The starting design is a 64-residue helical minibinder that rests its first two helices against a TfoX N-terminal domain-containing protein from Planctomycetia.

Target sequence: MAYDELLARRVRPFLAGYPGFSEKRMFGGIAYFLDGNWCIGIFKESMVVRVGLEDYEAALQEPHVTPFGSEGRTMRGWVMVDPLGLEDLPAVRAWVERGAAFVETLPPKE

Starting binder: DDEKLDFIIDTLEANPDQFYDYFKGLLKSVSKERRKEIKEKFRKRYEKTEDKEAKKALKKLINQ

In silico complex, binder last:
Amino acid sequence: MAYDELLARRVRPFLAGYPGFSEKRMFGGIAYFLDGNWCIGIFKESMVVRVGLEDYEAALQEPHVTPFGSEGRTMRGWVMVDPLGLEDLPAVRAWVERGAAFVETLPPKE
Amino acid sequence: DDEKLDFIIDTLEANPDQFYDYFKGLLKSVSKERRKEIKEKFRKRYEKTEDKEAKKALKKLINQ
């Protein structure tokens, strides 16, 4: 399968109670949205987190974090957290809440 | 590998205005051969998606 379903089960409860929560299965993963804004993704065993431009450089300095992107081109404001940064539930929660805190500053989308 | 690229392409369908500039730049930065391959992925998505804004963004990228 294209993504770690166990990681998805750990992530979803932290987001499911938000107004406007939705999820979408996609090629290669799953994406979680708050009021139409992409917040968290799961690609294979890694978690994609939208931290925004202000938090981006600080987030990249955390252990087990790399830029998110393809073909050598990064999506600034997004980071990828590798499995070693997601070893326990508090670590997963902290990253999910970091992404949700940013996304809640955005206007709702449809 | 193409799996990560396919995952990122799906972000366009979900948030077309937000990610259009990223893919526009990506197409300019890859080889001609890779550009053709990526555009074909956009064409396949264009045929499947019903979202008007996603179709508009994909059409622009295909014709770039």

The binder's first helix lies across a largely aromatic patch, with F7 against target G29, W38, F43 and F68. Its second helix follows the target loop from S70 to M75, and its third reaches target E71. All structures and binding effects here are computed, with none measured. Each variant is compared with the baseline, the best design so far.

We begin with F to L at position 19, R to I at 45 and K to W at 48. F19 sits against target W38, M75 and W78, R45 grazes target F27, and K48 has no steady partner. With these swaps, contact with the target should persist essentially unchanged, and the baseline stays. L19 only brushes M75, and the other two make no lasting contact, so the full ring at 19 seems dispensable here.

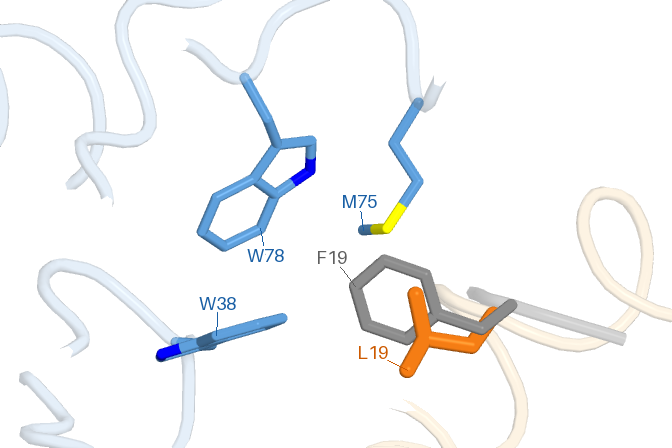
F to L at position 19 beside target W38, M75 and W78, with the old side chain gray, the new one orange and target residues blue. Each close-up shows one of several predicted models, with close polar atoms joined by dashes; the text counts only contacts that most of the models share.

Next come F to H at position 7, I to Y at 8 and R to M at 45. F7 occupies the aromatic patch, I8 lies on target F68, G69 and S70, and R45 is peripheral. The likely effect is that binding gets much weaker. No reliable pose emerges, but a polar histidine among hydrophobic rings and a bulky neighbor are both plausible causes.

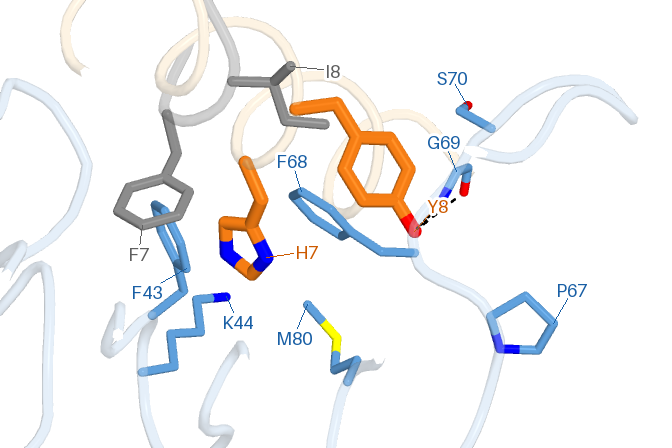
F to H at position 7 and I to Y at 8, near target F43, F68, G69 and S70.

Now take T to A at position 11, E to D at 13 and N to D at 15. T11 touches target W38, E13 skims target K24, and N15, in the loop after the first helix, hydrogen-bonds to the backbone of target G36. Once these are made, the predicted interaction is strengthened, and this becomes the baseline. A11 keeps W38, while D13 and D15 form salt bridges with target K24 and K109. Pairing acids with these lysines probably helps, though no swap is tested alone.

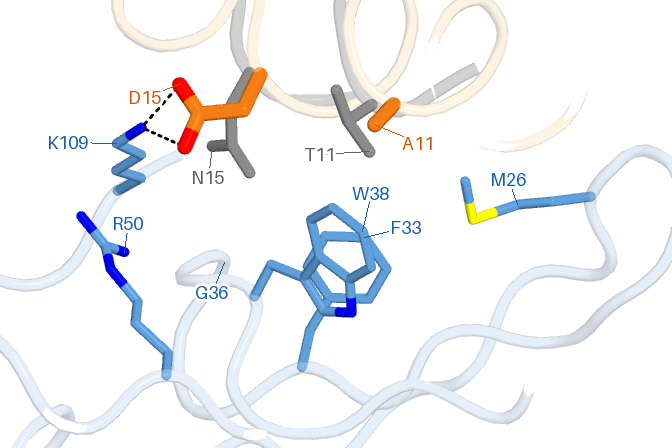
N to D at position 15 and T to A at 11, with target W38, G36 and K109.

The next variant has K to W at position 4, D to F at 15 and I to R at 38. K4 lies on target F43 and bonds to the backbone of target G69, D15 pairs with target K109, and I38, in the third helix, touches target E71. Contact should weaken sharply. The binder has no convincing placement, so crowding by the new rings is only a guess.

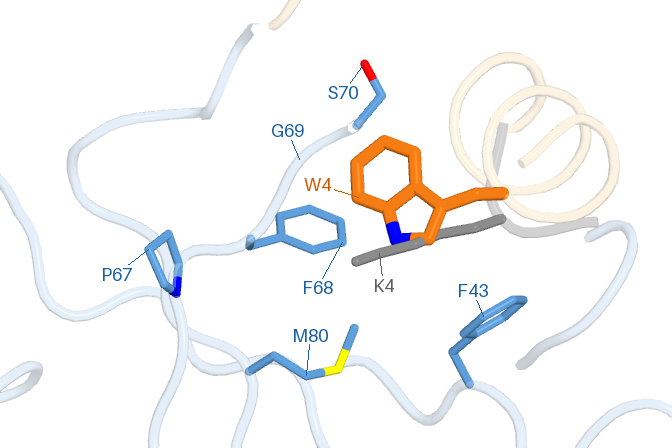
K to W at position 4, near target F43, F68 and G69.

Another combines K to H at position 4, D to E at 6 and R to Y at 34. K4 meets target F43 and G69, D6 rests on target F27, and R34 forms a salt bridge with target E71. Binding likely gets weaker. H4 keeps the G69 bond but leaves F43, E6 lets go of F27, and Y34 trades the salt bridge for a hydrogen bond to target S70. Any of these losses could matter.

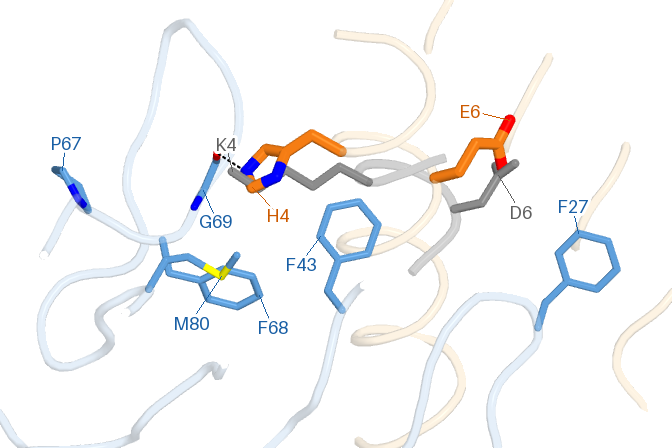
K to H at position 4 and D to E at 6, with target F27, F43 and G69.

Then we have D to E at position 13, D to L at 15 and V to T at 30. The aspartates pair with target K24 and K109, and V30, in a loop, touches target E71. The modelled interaction is preserved at about the baseline level, and the swaps are not kept. Both salt bridges go and T30 hardly reaches E71, but L15 settles against target F33, W38 and K109, and binder D17 picks up K109. These gains may offset the losses.

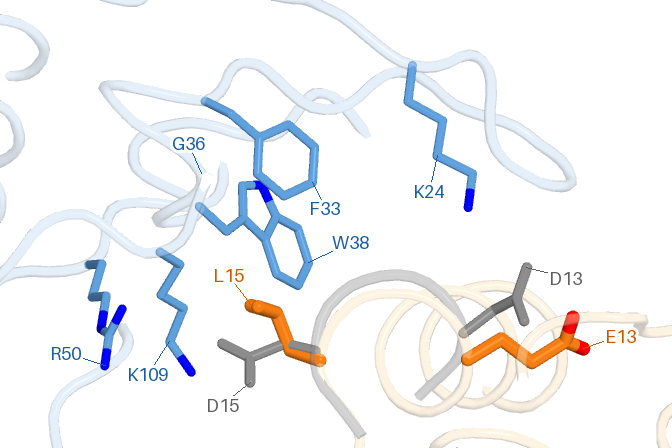
D to L at position 15 and D to E at 13, with target K24, F33, W38 and K109.

Consider K to L at position 4, I to M at 8 and L to Q at 26. K4 contacts target F43 and G69, I8 covers target F68 through S70, and L26, in the second helix, leans on target E71. When these are applied, contact should strengthen, giving a new baseline. L4 lies against F43 and S70, M8 keeps F68 and G69, and Q26 adds hydrogen bonds to the backbone and side chain of S70. A greasy side chain by the ring and an amide by the polar loop make sense, though they share the credit.

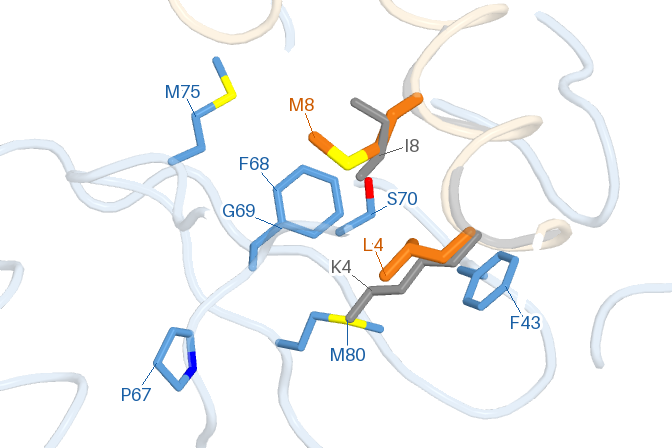
K to L at position 4 and I to M at 8, with target F43, F68, G69 and S70.

Near the binder's N-terminus come D to Q at position 1 and L to Q at 5. D1 sits close to the like charge of target E71, and L5 grazes target S70 and E71. Binding likely gets neither stronger nor weaker, so the baseline holds. Q1 brushes target K44 and Q5 hydrogen-bonds to S70, contacts perhaps too exposed to count for much.

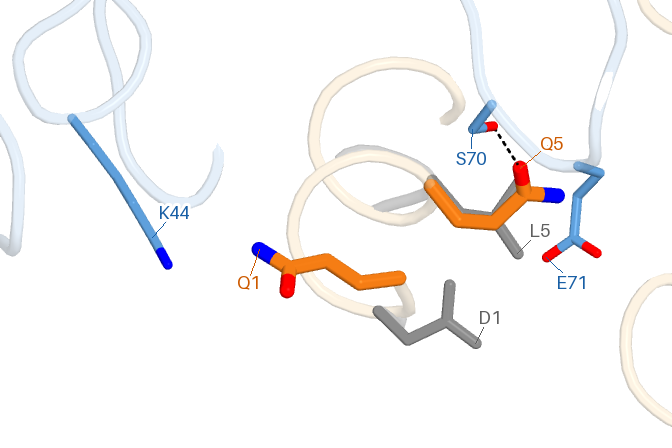
L to Q at position 5 and D to Q at 1, with target K44, S70 and E71.

The following pair is A to D at position 14 and F to Y at 19. A14 touches target K24, and F19 lies on target W38, M75 and W78. The computed interaction is badly undermined. D14 gains a salt bridge with K24, while Y19 loses W78 and binder Q18 leaves target R50. Placing a charge against target F33, as D14 does, may be costly, but the added hydroxyl could equally be responsible.

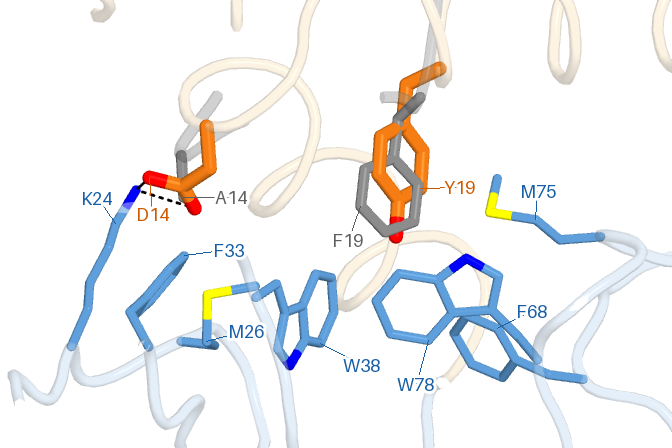
F to Y at position 19 and A to D at 14, with target K24, F33, W38 and W78.

Back on the first helix are E to D at position 3 and D to L at 6. E3 lies on target F27 and F43 and pairs with target K44, while D6 rests on F27. Contact should strengthen, and both swaps enter the baseline. The new residues keep the same partners, binder F7 now reaches target V48, and binder D13 regains a salt bridge with target K24. Leucine is plausibly a better neighbor than a carboxylate for the F27 ring, although its effect is not isolated.

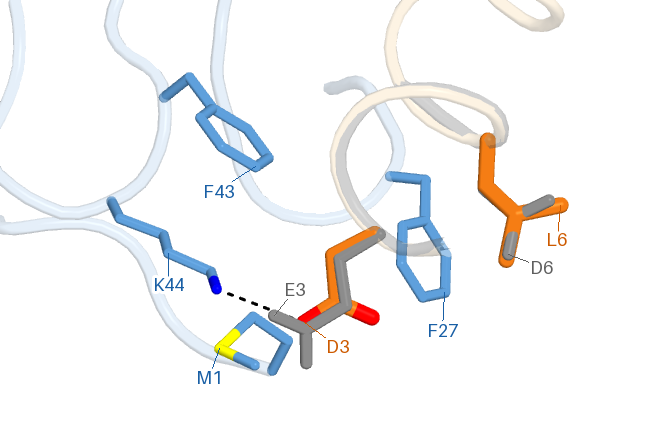
E to D at position 3 and D to L at 6, with target F27, F43 and K44.

Now come D to N at position 10, A to E at 14 and Y to L at 22. D10 touches target M26 and bonds to the backbone of target F27, A14 sits on target F33, and Y22 lies along the target loop, bonding to its backbone at S70 and R73. Binding likely gets far weaker. N10 and L22 lose those hydrogen bonds, which seems to outweigh the salt bridges E14 makes with target R50 and K109.

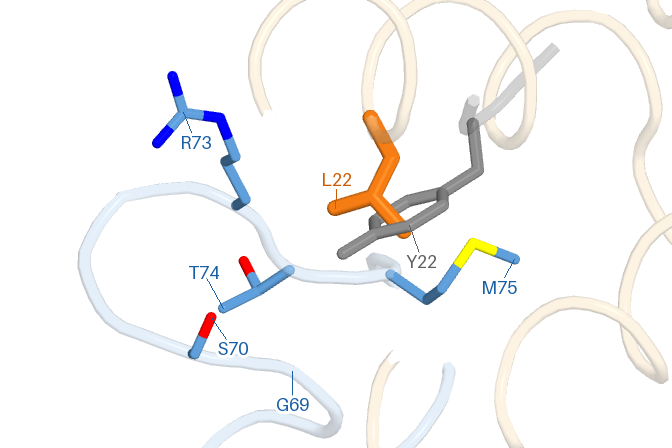
Y to L at position 22, with target S70, R73, T74 and M75.

Another variant carries F to N at position 19 and Y to G at 22. F19 now contacts target W38, F68 and M75, and Y22 spans the adjoining loop. The predicted interaction is severely undermined, with no dependable pose. Removing both rings presumably strips away much of the second helix's grip, and glycine may also loosen the helix.

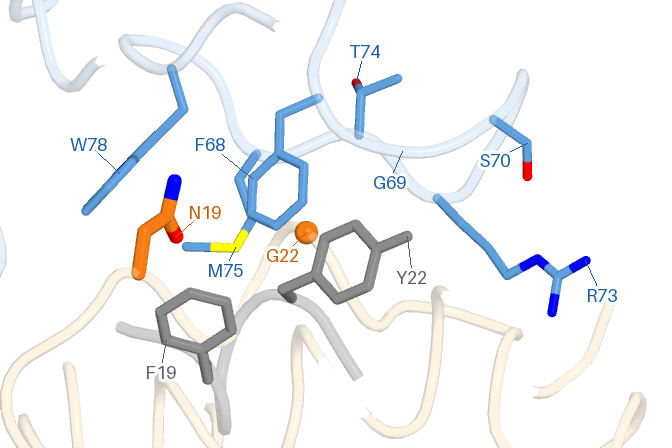
Y to G at position 22 and F to N at 19, with target F68, R73 and M75.

Next are D to V at position 10 and D to Y at 13. D10 bonds to the backbone of target F27, and D13 pairs with target K24. Contact should weaken greatly, and the model cannot place the binder with confidence. Valine cannot supply that hydrogen bond, which may matter more, since an earlier variant loses the K24 pairing without net cost.

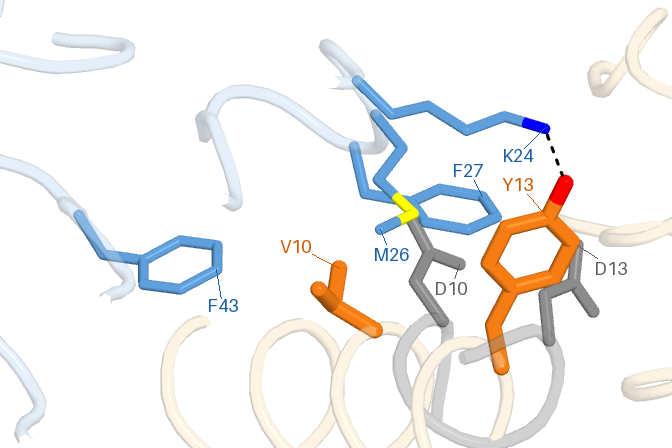
D to V at position 10 and D to Y at 13, with target K24, M26 and F27.

Then come L to F at position 4 and A to V at 11. L4 touches target F43 and S70, and A11 faces target W38. Binding likely gets weaker. F4 adds target F68 and G69, and V11 adds target M26, but binder A14 leaves target F33 and binder Y22 loses a bond to target R73. The extra bulk may nudge the binder out of its seat.

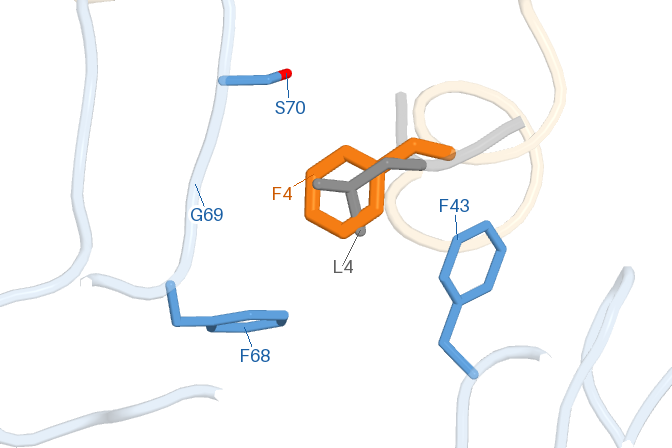
L to F at position 4, with target F43, F68, G69 and S70.

Take L to F at position 5, M to F at 8 and Q to Y at 26. L5 skims target S70 and E71, M8 lies on target F68 and G69, and Q26 bonds to S70. The modelled interaction is undermined. F5 stays marginal, F8 spreads onto S70 and target M75, and Y26 bonds to E71 instead of S70. Binder F7 also loses target V48, suggesting that the rings disturb the fit.

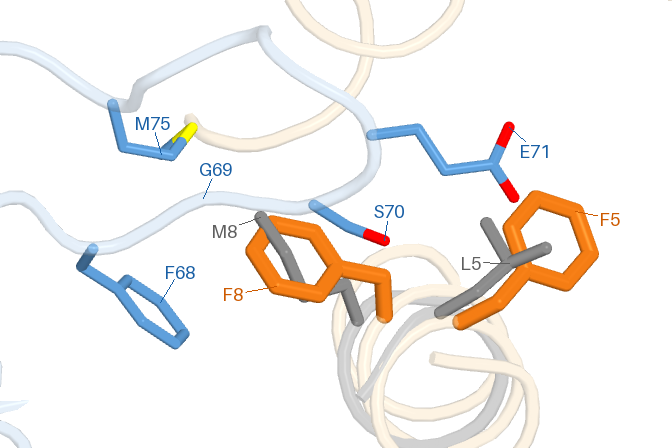
M to F at position 8 and L to F at 5, with target F68, S70, E71 and M75.

The next set is L to S at position 4, D to N at 15 and V to I at 30. L4 rests on target F43 and S70, D15 pairs with target K109, and V30 grazes target E71. Contact should weaken a great deal. S4 scarcely reaches the target, N15 keeps only a hydrogen bond to K109, and I30 has no steady partner. Lost packing at 4 is a reasonable suspect, alongside the lost charge.

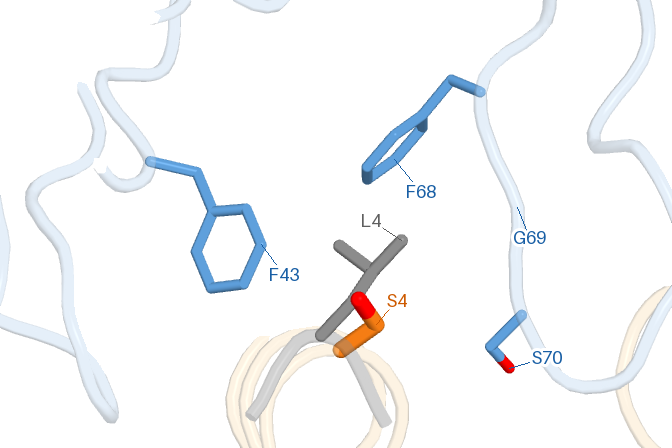
L to S at position 4, with target F43, G69 and S70.

Now we have D to F at position 3, Q to T at 26 and I to R at 38. D3 pairs with target K44, Q26 bonds to target S70, and I38 brushes target E71. Binding likely gets much weaker. F3 extends to target M1 but forfeits the salt bridge, and T26 leaves S70 for target R73. A new salt bridge from R38 to E71 apparently cannot compensate.

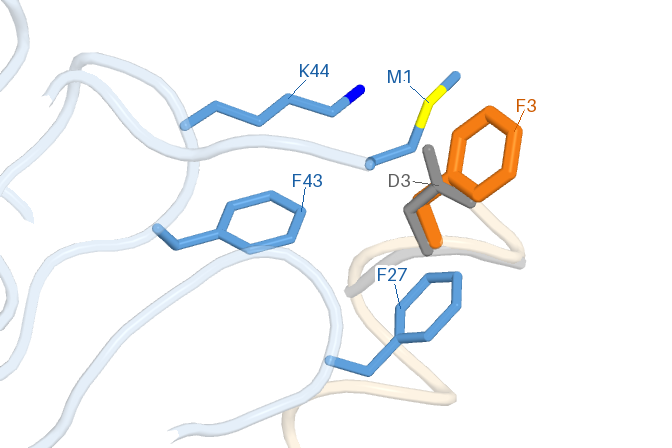
D to F at position 3, with target M1, F27, F43 and K44.

Consider L to V at position 4, L to F at 5 and Y to W at 22. L4 meets target F43 and S70, L5 is at the rim, and Y22 bonds to the target backbone at S70 and R73. The computed interaction is heavily undermined. V4 keeps only F43, F5 remains marginal, and W22 bonds to target R73 and T74 instead of S70. Tryptophan still engages the loop, so the contacts do not fully explain so large a drop.

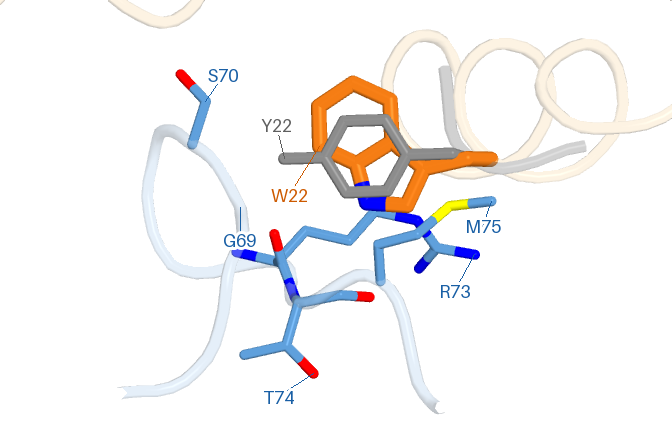
Y to W at position 22, with target S70, R73, T74 and M75.

The best design overall carries D3, L4, L6, M8, A11, D13, D15 and Q26 from the three retained variants. It is predicted to bind far better than the start, with a confidently modelled interface.

Final binder: DDDLLLFMIDALDADPDQFYDYFKGQLKSVSKERRKEIKEKFRKRYEKTEDKEAKKALKKLINQ

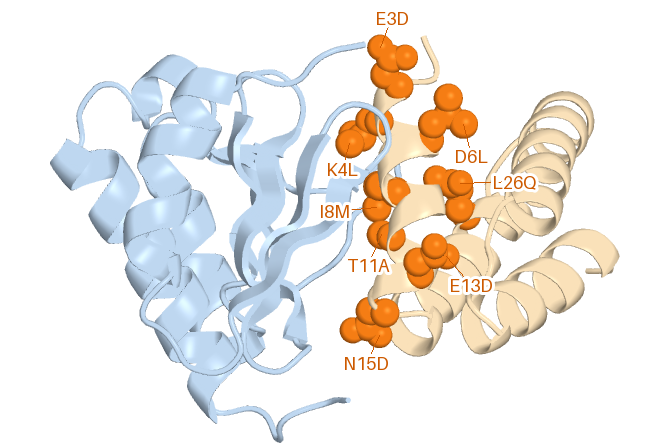
The final complex, with the target pale blue, the binder pale orange and the side chains that differ from the start as orange spheres.

For this target, the predictions favor a hydrophobic first-helix face centered on F7, which fills the patch around target W38, F43, V48 and F68. Around it they favor medium, nonaromatic side chains, leucine at 4 and 6 and methionine at 8, with alanine at 11 and 14. The target loop from G69 to M75 appears to want backbone hydrogen bonds from Y22 and Q26, with F19 alongside, though leucine at 19 is tolerated in the starting design. D10 bonds to the backbone of target F27. At the edges, binder D3, D13, D15 and R34 complement target K44, K24, K109 and E71, although the pairings at 13 and 15 look replaceable.

The predictions argue against rings at 4 or 8, shrinking L4, acids at 14, arginine at 38, and replacing F7, D10 or Y22. Because the swaps always come in groups, these are tendencies, and extra contacts alone do not reliably improve predicted binding.